# Tuning a minibinder against CheW

The starting design was a 76-residue minibinder that rested a helix and one face of its sheet against the chemotaxis protein CheW from Alteromonadales.

Target sequence: MSESGALIKEIEDDSVWLQYLTFHLDSDILGVELKEIKEVLEVKELTILPRTPDYMRGVTNLRGQLIPVIDLKSKFGMGLTEFTIDTCVIIVEITVNDEIMSVGALVDSVRGVVEFTQSAIDPAPKMGSSIDVRFILGMGKHDNEFFSILDIPALFTIEELSAGEAMGPVSSQIN

Starting design: QRSPEERRREIKREVIEFFDNGDRRDFPEVTLEYQAPDGDFRIFRFEYKGFRIILFIDRDDGNDIEFRAVVVPDAQ

A model of the two together, with the target as the first chain:
């Protein structure tokens, strides 16, 4: 009787590669899975939305669509993002009730693209993170650096996602 | 007498102008980092004049191509 068969049953398929766009919020490194990203834009002047939380920095016009821009640092209690040559808006798409909604995530700077297998993702930490763990899917590691993987669907509320639609393409348009 | 930020702005402008109007044969080789399944969103990486560049390419209407470049700060 062969006794070597047990190792075969423990092999999992680690060939699935996940790709992330990494970026900075202050000294923290975060990542968003690239399949959730529609575009990455440089920040331009935003149209301010009255009576919204400070982390709602406004809306930007992307090919006729008004997209709300959320300051991730401010949403995480880390202060308002300063606009520099490095500041970017990461446009993500979220499906809600069979409708695709777009939102911009304002970040300090884009760092790059990283890849690794799904089995290399560690669970979200319980301590040592300034970011609410409810928004973190897990931790990735690349080149001896750790980054927090954001849970995009959990990060934004319906109210935030709808802010651009309330504004409309022209300021005279009403909800 | 250019500040580091002014230098990076110049590099960014050169990259965008080249890809908007230019002949890529004279530009450094670019590495495809990511392509969305529908091909409408692509990310390229390359070096230009000592700067690391990430180039985002998005198609607006199938045939229209928009270029956005990020000159990566030295974070390493």
């Amino acid at each position: 009787m062969s006794e070597s068969g047990a190792l075969i049953k423990e092999i999992e398929d680690d060939s699935v590669w996940l790709q992330y766009l990494t970026f900075h919020l202050d000294s923290d490194i975060l990542g968003v899975e690239l399949k959730e990203i529609k575009e990455v834009l440089e920040v331009k002047e935003l149209t301010i939305l009255p009576r919204t939380p400070d982390y709602m920095r406004g809306v930007t016009n992307l090919r006729g669509q008004l997209i709300p821009v959320i300051d991730l640092k401010s949403k995480f209690g880390m202060g308002l993002t300063e606009f520099t040559i490095d500041t970017c808006v990461i446009i993500v798409e979220i499906t809600v009730n069979d409708e695709i909604m777009s939102v911009g995530a304002l970040v300090d700077s884009v760092r790059g693209v990283v890849e690794f297998t799904q089995s290399a993702i560690d669970p979200a930490p319980k301590m040592g993170s300034s970011i609410d763990v409810r928004f973190i899917l897990g931790m990735g590691k690349h080149d001896n650096e750790f980054f927090s993987i954001l849970d995009i669907p959990a990060l934004f509320t319906i109210e935030e996602l709808s802010a651009g639609e309330a504004m409309g393409p022209v300021s005279s348009q009403i909800n | 007498q250019r500040s580091p930020e002014e230098r990076r702005r110049e590099i960014k402008r050169e990259v965008i102008e080249f890809f908007d109007n230019g002949d890529r044969r004279d530009f450094p080789e670019v590495t495809l980092e990511y392509q969305a399944p529908d091909g409408d969103f692509r990310i390229f990486r390359f070096e230009y004049k000592g700067f690391r560049i990430i180039l985002f390419i998005d198609r607006d209407d199938g045939n229209d191509i928009e270029f956005r470049a990020v000159v990566v700060p030295d974070a390493q």

The binder's helix met the target's Ile85, Asp86 and Glu42. Its sheet laid Tyr34, Phe41, Ile43 and Phe56 over a largely hydrophobic patch, while Asp58, Asp60 and Glu66 gathered around the target's Arg63. All structures and binding outcomes here came from computation, and none was measured. Each candidate was built on the best design so far, which we will call the working design.

## 1. Positions 5 and 33

We begin with two binder mutations, glutamate 5 to aspartate and glutamate 33 to arginine. Glu5 had touched the target's Ile85, while Glu33 lay against Val113 and made a backbone hydrogen bond with Gln19.

With both in place, predicted binding fell far below that of the working design, and the pair was dropped. No reliable bound arrangement emerged, and we cannot say which mutation was responsible.

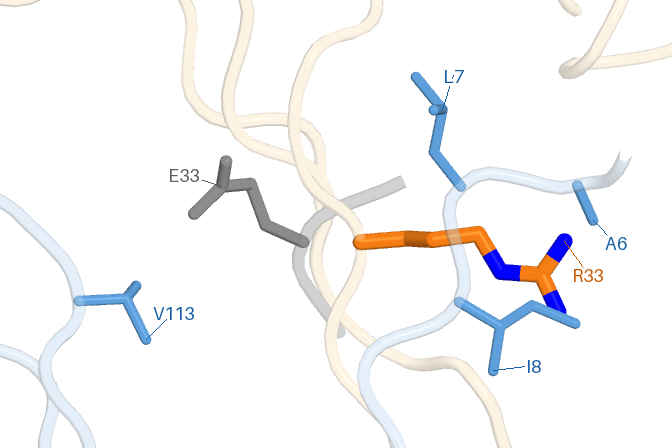
Glutamate 33 to arginine, with the old side chain in gray, the new one in orange, and the target's Ala6, Leu7, Ile8 and Val113 in blue. These views use one predicted model apiece and draw its polar contacts as dashes; some don't hold up in repeat predictions, and the text doesn't count them.

## 2. Position 66

This candidate changed glutamate 66 to aspartate. The glutamate, on the binder's fourth strand, formed a salt bridge with the target's Arg63 but also sat near the like-charged Glu39.

The variant was predicted to bind about as strongly as the working design and was not kept. Aspartate retained both the attraction and the repulsion, and small shifts elsewhere apparently evened out.

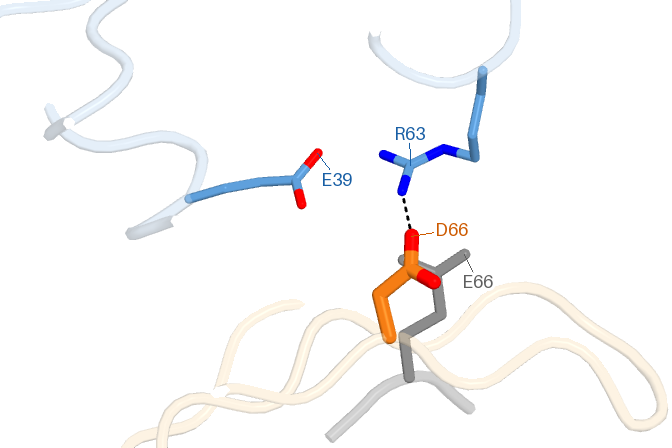
Glutamate 66 to aspartate, with the target's Glu39 and Arg63.

## 3. Position 9

On the binder's helix, where the side chain leaned against the target's Ile85, we had arginine 9 to leucine.

What this did to predicted binding was leave it essentially as it was, so arginine stayed. Leucine touched the same isoleucine, suggesting that this contact needed only a stretch of hydrocarbon.

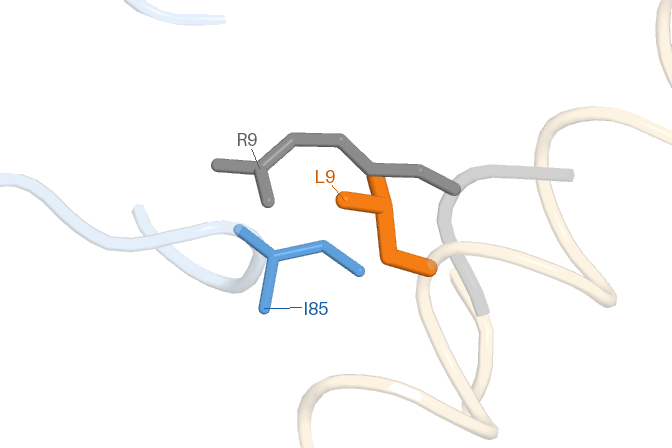
Arginine 9 to leucine, with the target's Ile85.

## 4. Position 58

Next came aspartate 58 to serine, on the third strand. The aspartate had a salt bridge to the target's Arg63, while pressing against the negatively charged Glu39.

With serine, the candidate outperformed the working design in predicted binding and replaced it. Ser58 still touched Glu39 but gave up the bridge. Relieving the repulsion was probably worth more than that ion pair, especially with Asp60 still there to engage Arg63.

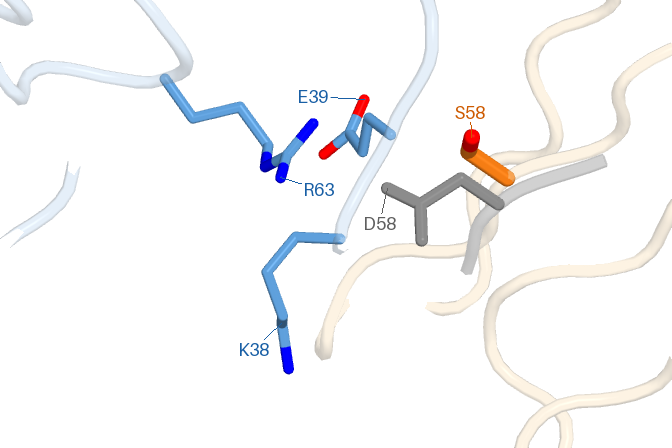
Aspartate 58 to serine, with the target's Lys38, Glu39 and Arg63.

## 5. Position 41

Here the mutation was phenylalanine 41 to asparagine. This ring on the binder's second strand lay across the target's Ile37, Lys38 and Glu39.

The variant was predicted to bind far less strongly and was discarded. It found no convincing placement on the target, plausibly because a small polar amide could not replace the ring's broad surface.

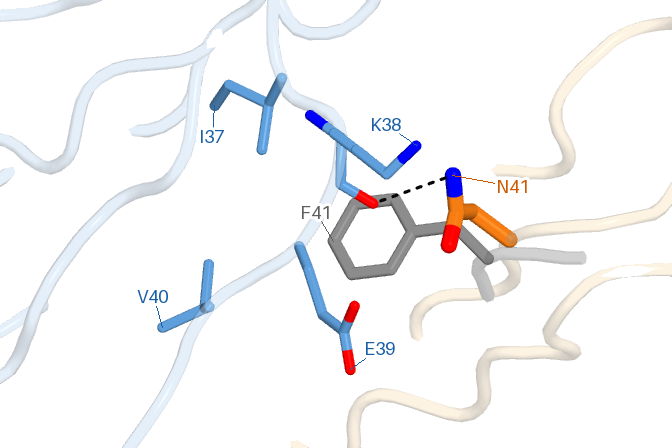
Phenylalanine 41 to asparagine, with the target's Ile37, Lys38, Glu39 and Val40.

## 6. Positions 41 and 68

This candidate combined phenylalanine 41 to arginine with arginine 68 to isoleucine. Phe41 covered the target's Ile37 to Glu39, and Arg68 rested on Leu41.

Together they weakened predicted binding, and neither was kept. Arg41 lay along Lys38 and hydrogen-bonded to the backbone of Ile37, while Ile68 only grazed Val40 and Glu42. A long side chain may have partly replaced the ring, but the two effects could not be separated.

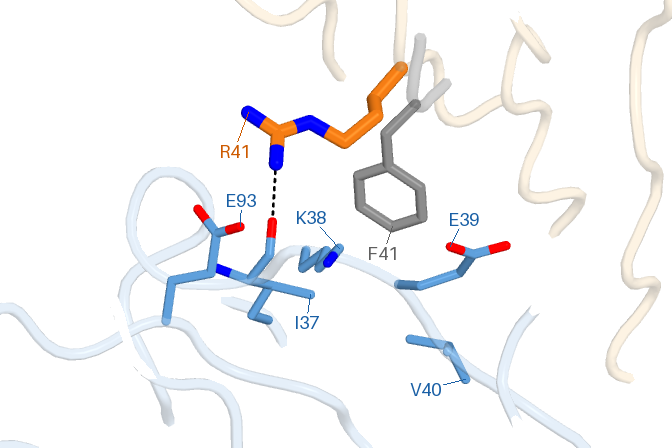
Phenylalanine 41 to arginine, with the target's Ile37, Lys38, Glu39, Val40 and Glu93.

## 7. Positions 43 and 56

Two side chains traded identities: isoleucine 43 to phenylalanine and phenylalanine 56 to isoleucine. Ile43 had contacted the target's Leu34 and Val113, and Phe56 its Leu21 and Val40.

After the swap, the working design remained by far the better predicted binder. The candidate had no dependable docked structure. Since the composition was unchanged, shape probably mattered as well as hydrophobicity, whether at the interface or within the binder's fold.

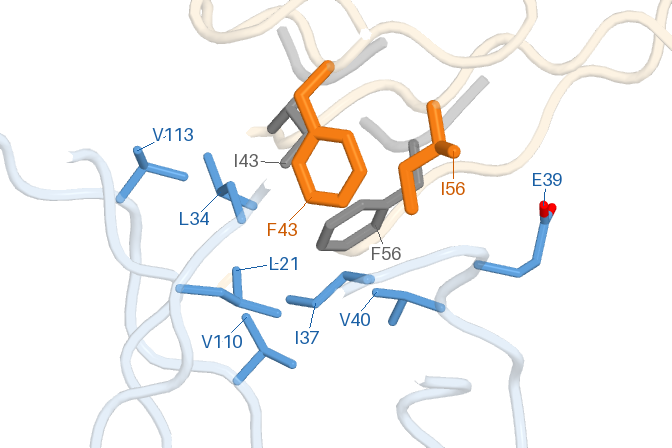
Isoleucine 43 to phenylalanine and phenylalanine 56 to isoleucine, with the target's Leu21, Leu34, Val40 and Val113 among the residues drawn.

## 8. Position 72

In a binder loop that just brushed the target's Arg111, the mutation was valine 72 to isoleucine.

This variant was expected to bind about as well as the working design, and valine remained. Isoleucine skimmed Val110 as well as Arg111, but such glancing contact seemed to add little.

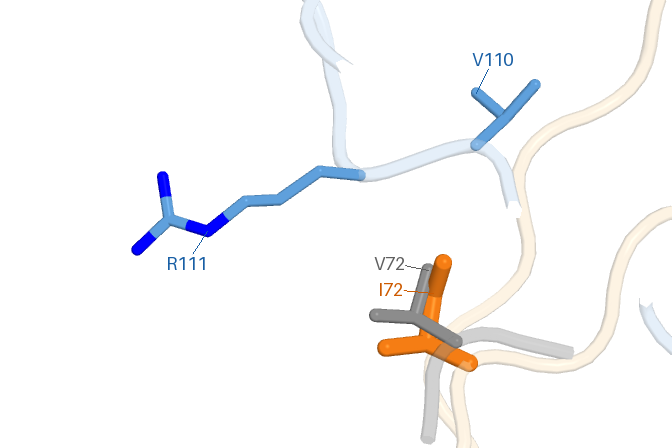
Valine 72 to isoleucine, with the target's Val110 and Arg111.

## 9. Position 66

Now consider glutamate 66 to histidine. In the working design, which carried Ser58, this glutamate no longer made any consistent contact with the target.

The mutation strengthened predicted binding and was carried forward. His66 settled against the target's Arg63. A mostly neutral ring can lie against arginine without repelling nearby Glu39, which may explain why histidine helped where aspartate, on the earlier background, had not.

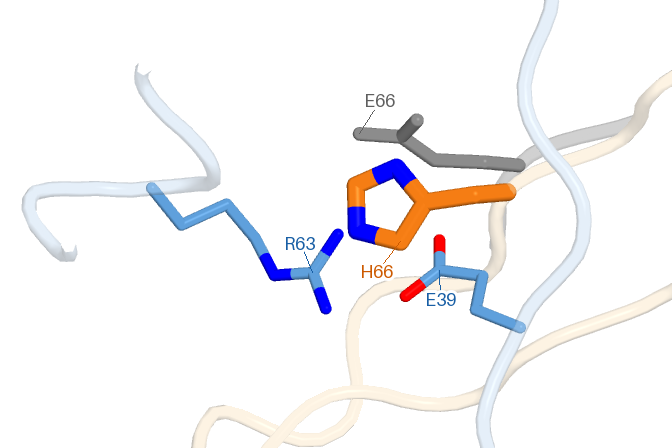
Glutamate 66 to histidine, with the target's Glu39 and Arg63.

## 10. Position 56

Phenylalanine 56 to tyrosine added a hydroxyl to the binder ring that sat on the target's Leu21 and Val40.

With that addition, the candidate fell far behind in predicted binding and was set aside. Tyr56 kept both contacts and reached Val110, but the binder's Glu33 lost its backbone hydrogen bond with Gln19. The hydroxyl was probably costly to bury among nonpolar side chains.

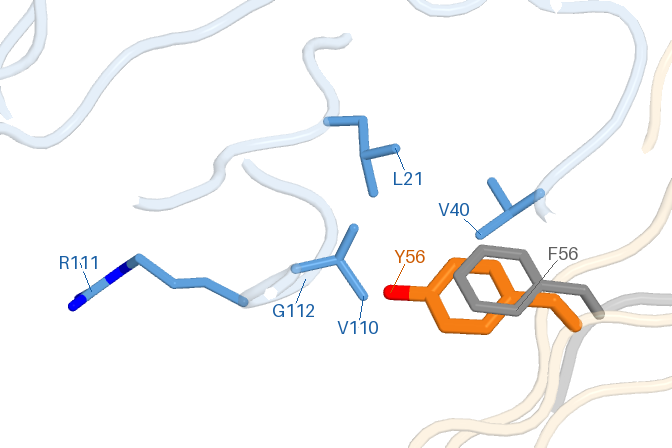
Phenylalanine 56 to tyrosine, with the target's Leu21, Val40, Val110, Arg111 and Gly112.

## 11. Positions 57 and 70

This candidate paired isoleucine 57 to arginine with valine 70 to arginine. Ile57 had no regular partner on the target, and Val70 made only slight contact with Cys88 and Val110.

The variant was predicted to bind more strongly and became the working design. Arg57 formed a salt bridge with the target's Glu3. Arg70 formed another with Asp86, lay against Val110 and hydrogen-bonded to its backbone. The binder also shifted, pairing its Arg68 with Glu39 and moving its Phe56 off Leu21. Long, positive side chains seemed to suit these acidic surroundings, though neither mutation could be credited alone.

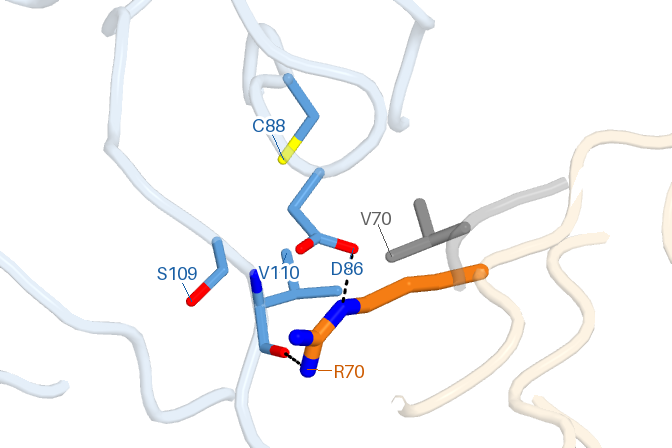
Valine 70 to arginine, with the target's Asp86, Cys88, Ser109 and Val110.

## 12. Position 29

We turn to glutamate 29 to methionine. In the working design, this binder loop residue lay against Leu7 and Lys9, near the target's amino terminus.

The mutation sharply weakened predicted binding, so glutamate stayed. Met29 held no lasting contact with the target. A negative charge near Lys9 may have helped position this segment, although no salt bridge had been modelled there.

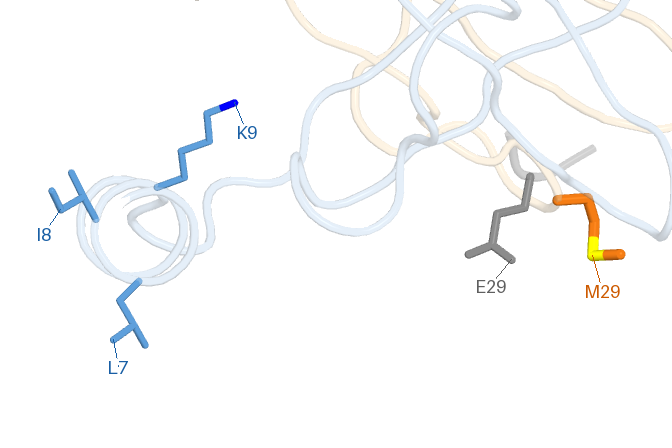
Glutamate 29 to methionine, with the target's Leu7, Ile8 and Lys9.

## 13. Positions 43 and 56

Here isoleucine 43 to valine accompanied phenylalanine 56 to tyrosine. At this stage, Ile43 touched the target's Val113, and Phe56 touched Val40 and Val110.

Given both changes, the working design stayed far ahead as a predicted binder. Val43 still reached Val113, but Tyr56 kept only Val40. The binder's Tyr34 also left Gln19, and its Arg68 lost the bridge to Glu39. Tyrosine had already fared badly alone, making it the likelier cause, and the smaller valine offered no rescue.

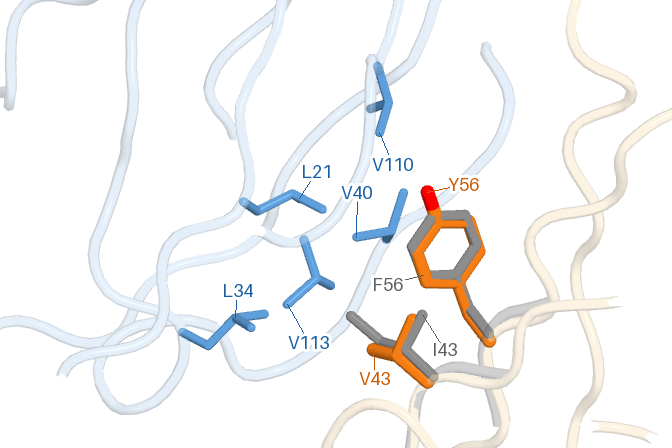
Phenylalanine 56 to tyrosine and isoleucine 43 to valine, with the target's Leu21, Leu34, Val40, Val110 and Val113.

## 14. Position 41

This candidate changed phenylalanine 41 to isoleucine, replacing a ring that now spanned the target's Ile37 through Val40.

The variant was predicted to bind much more weakly and was not retained. As with asparagine, no trustworthy complex appeared. Hydrophobicity alone seemed insufficient, and the site probably needed the ring's reach and flat face.

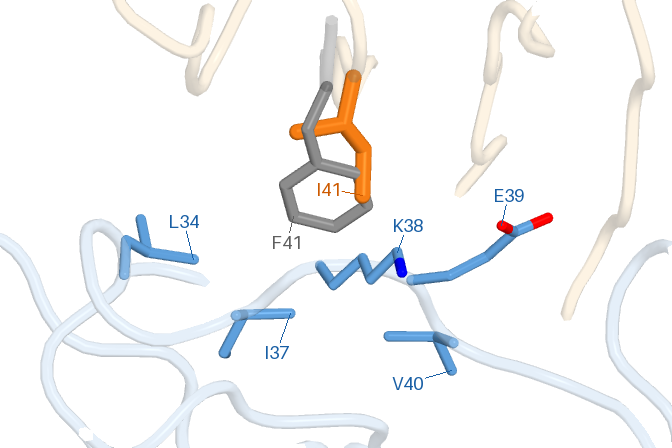
Phenylalanine 41 to isoleucine, with the target's Leu34, Ile37, Lys38, Glu39 and Val40.

## 15. Position 54

On the binder's third strand we had isoleucine 54 to leucine. The isoleucine only lightly touched the target's Val110, Arg111 and Gly112.

The mutation weakened predicted binding and was dropped. Leu54 made the same faint contacts, but the binder's Arg70 traded its bonds with the Asp86 side chain and Val110 backbone for others with Glu42 and the backbone of Ile85 and Asp86. Isoleucine's branching may have supported the local geometry, though the contacts gave no clear explanation.

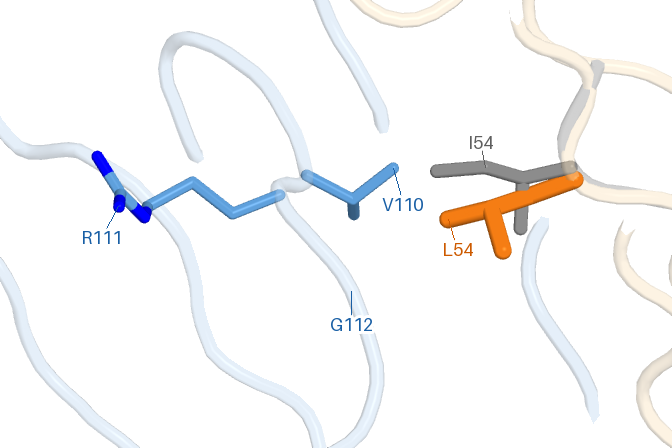
Isoleucine 54 to leucine, with the target's Val110, Arg111 and Gly112.

## 16. Position 54

Isoleucine 54 to tyrosine put an aromatic ring at that same light contact with the target's Val110 to Gly112.

With tyrosine, the working design remained much the stronger predicted binder. Tyr54 pressed on Gly112 and the binder moved, separating its Tyr34 from Gln19 and its Asp60 and His66 from Arg63. The ring probably demanded more room than the site offered.

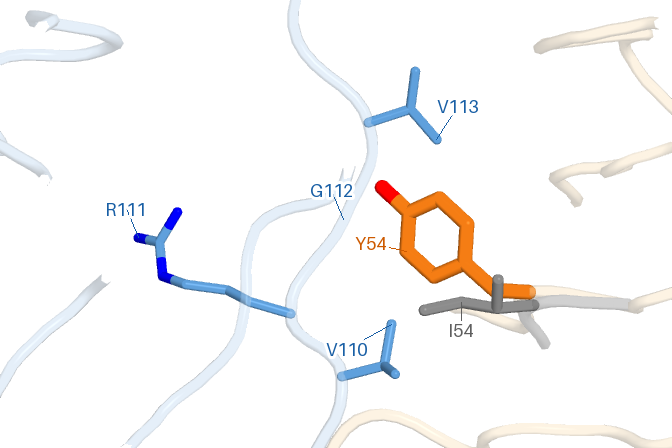
Isoleucine 54 to tyrosine, with the target's Val110, Arg111, Gly112 and Val113.

## What the predictions favored

The best design overall was candidate 11, carrying Arg57, Ser58, His66 and Arg70. It had a confidently modelled interface and was predicted to bind far better than the starting design.

Final design: QRSPEERRREIKREVIEFFDNGDRRDFPEVTLEYQAPDGDFRIFRFEYKGFRIILFRSRDDGNDIHFRARVVPDAQ

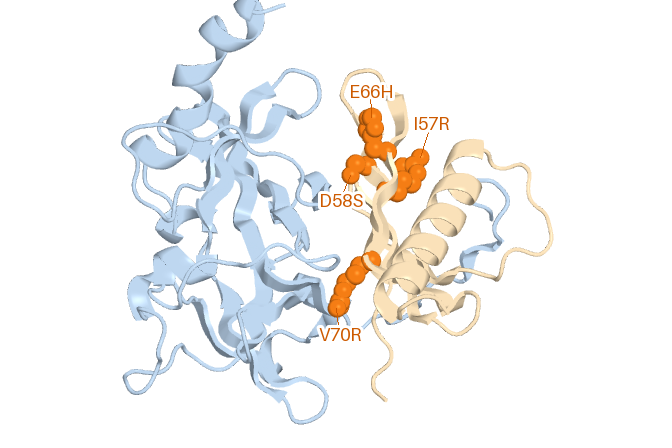
The whole final complex, with the target in pale blue, the binder in pale orange, and side chains that differ from the start as orange spheres.

At the center, the predictions favored phenylalanine at binder position 41, across the target's Ile37 to Val40, and at 56, against Val40 and Val110. Isoleucine remained at 43, beside Val113, and was preferred at 54. Near the target's amino terminus, Glu29 was favored beside Lys9, while the binder's Val30 and Leu32 paired backbone to backbone with that segment.

Around this center, the predictions favored matching the local charge: arginines at 57 and 70, tested only together, toward the target's Glu3 and Asp86, and neutral residues at 58 and 66 near Glu39, with Asp60 left to pair with Arg63. They argued against crowding Glu39 with acids, removing the ring at 41, adding a hydroxyl at 56, or changing the shape and bulk at 54.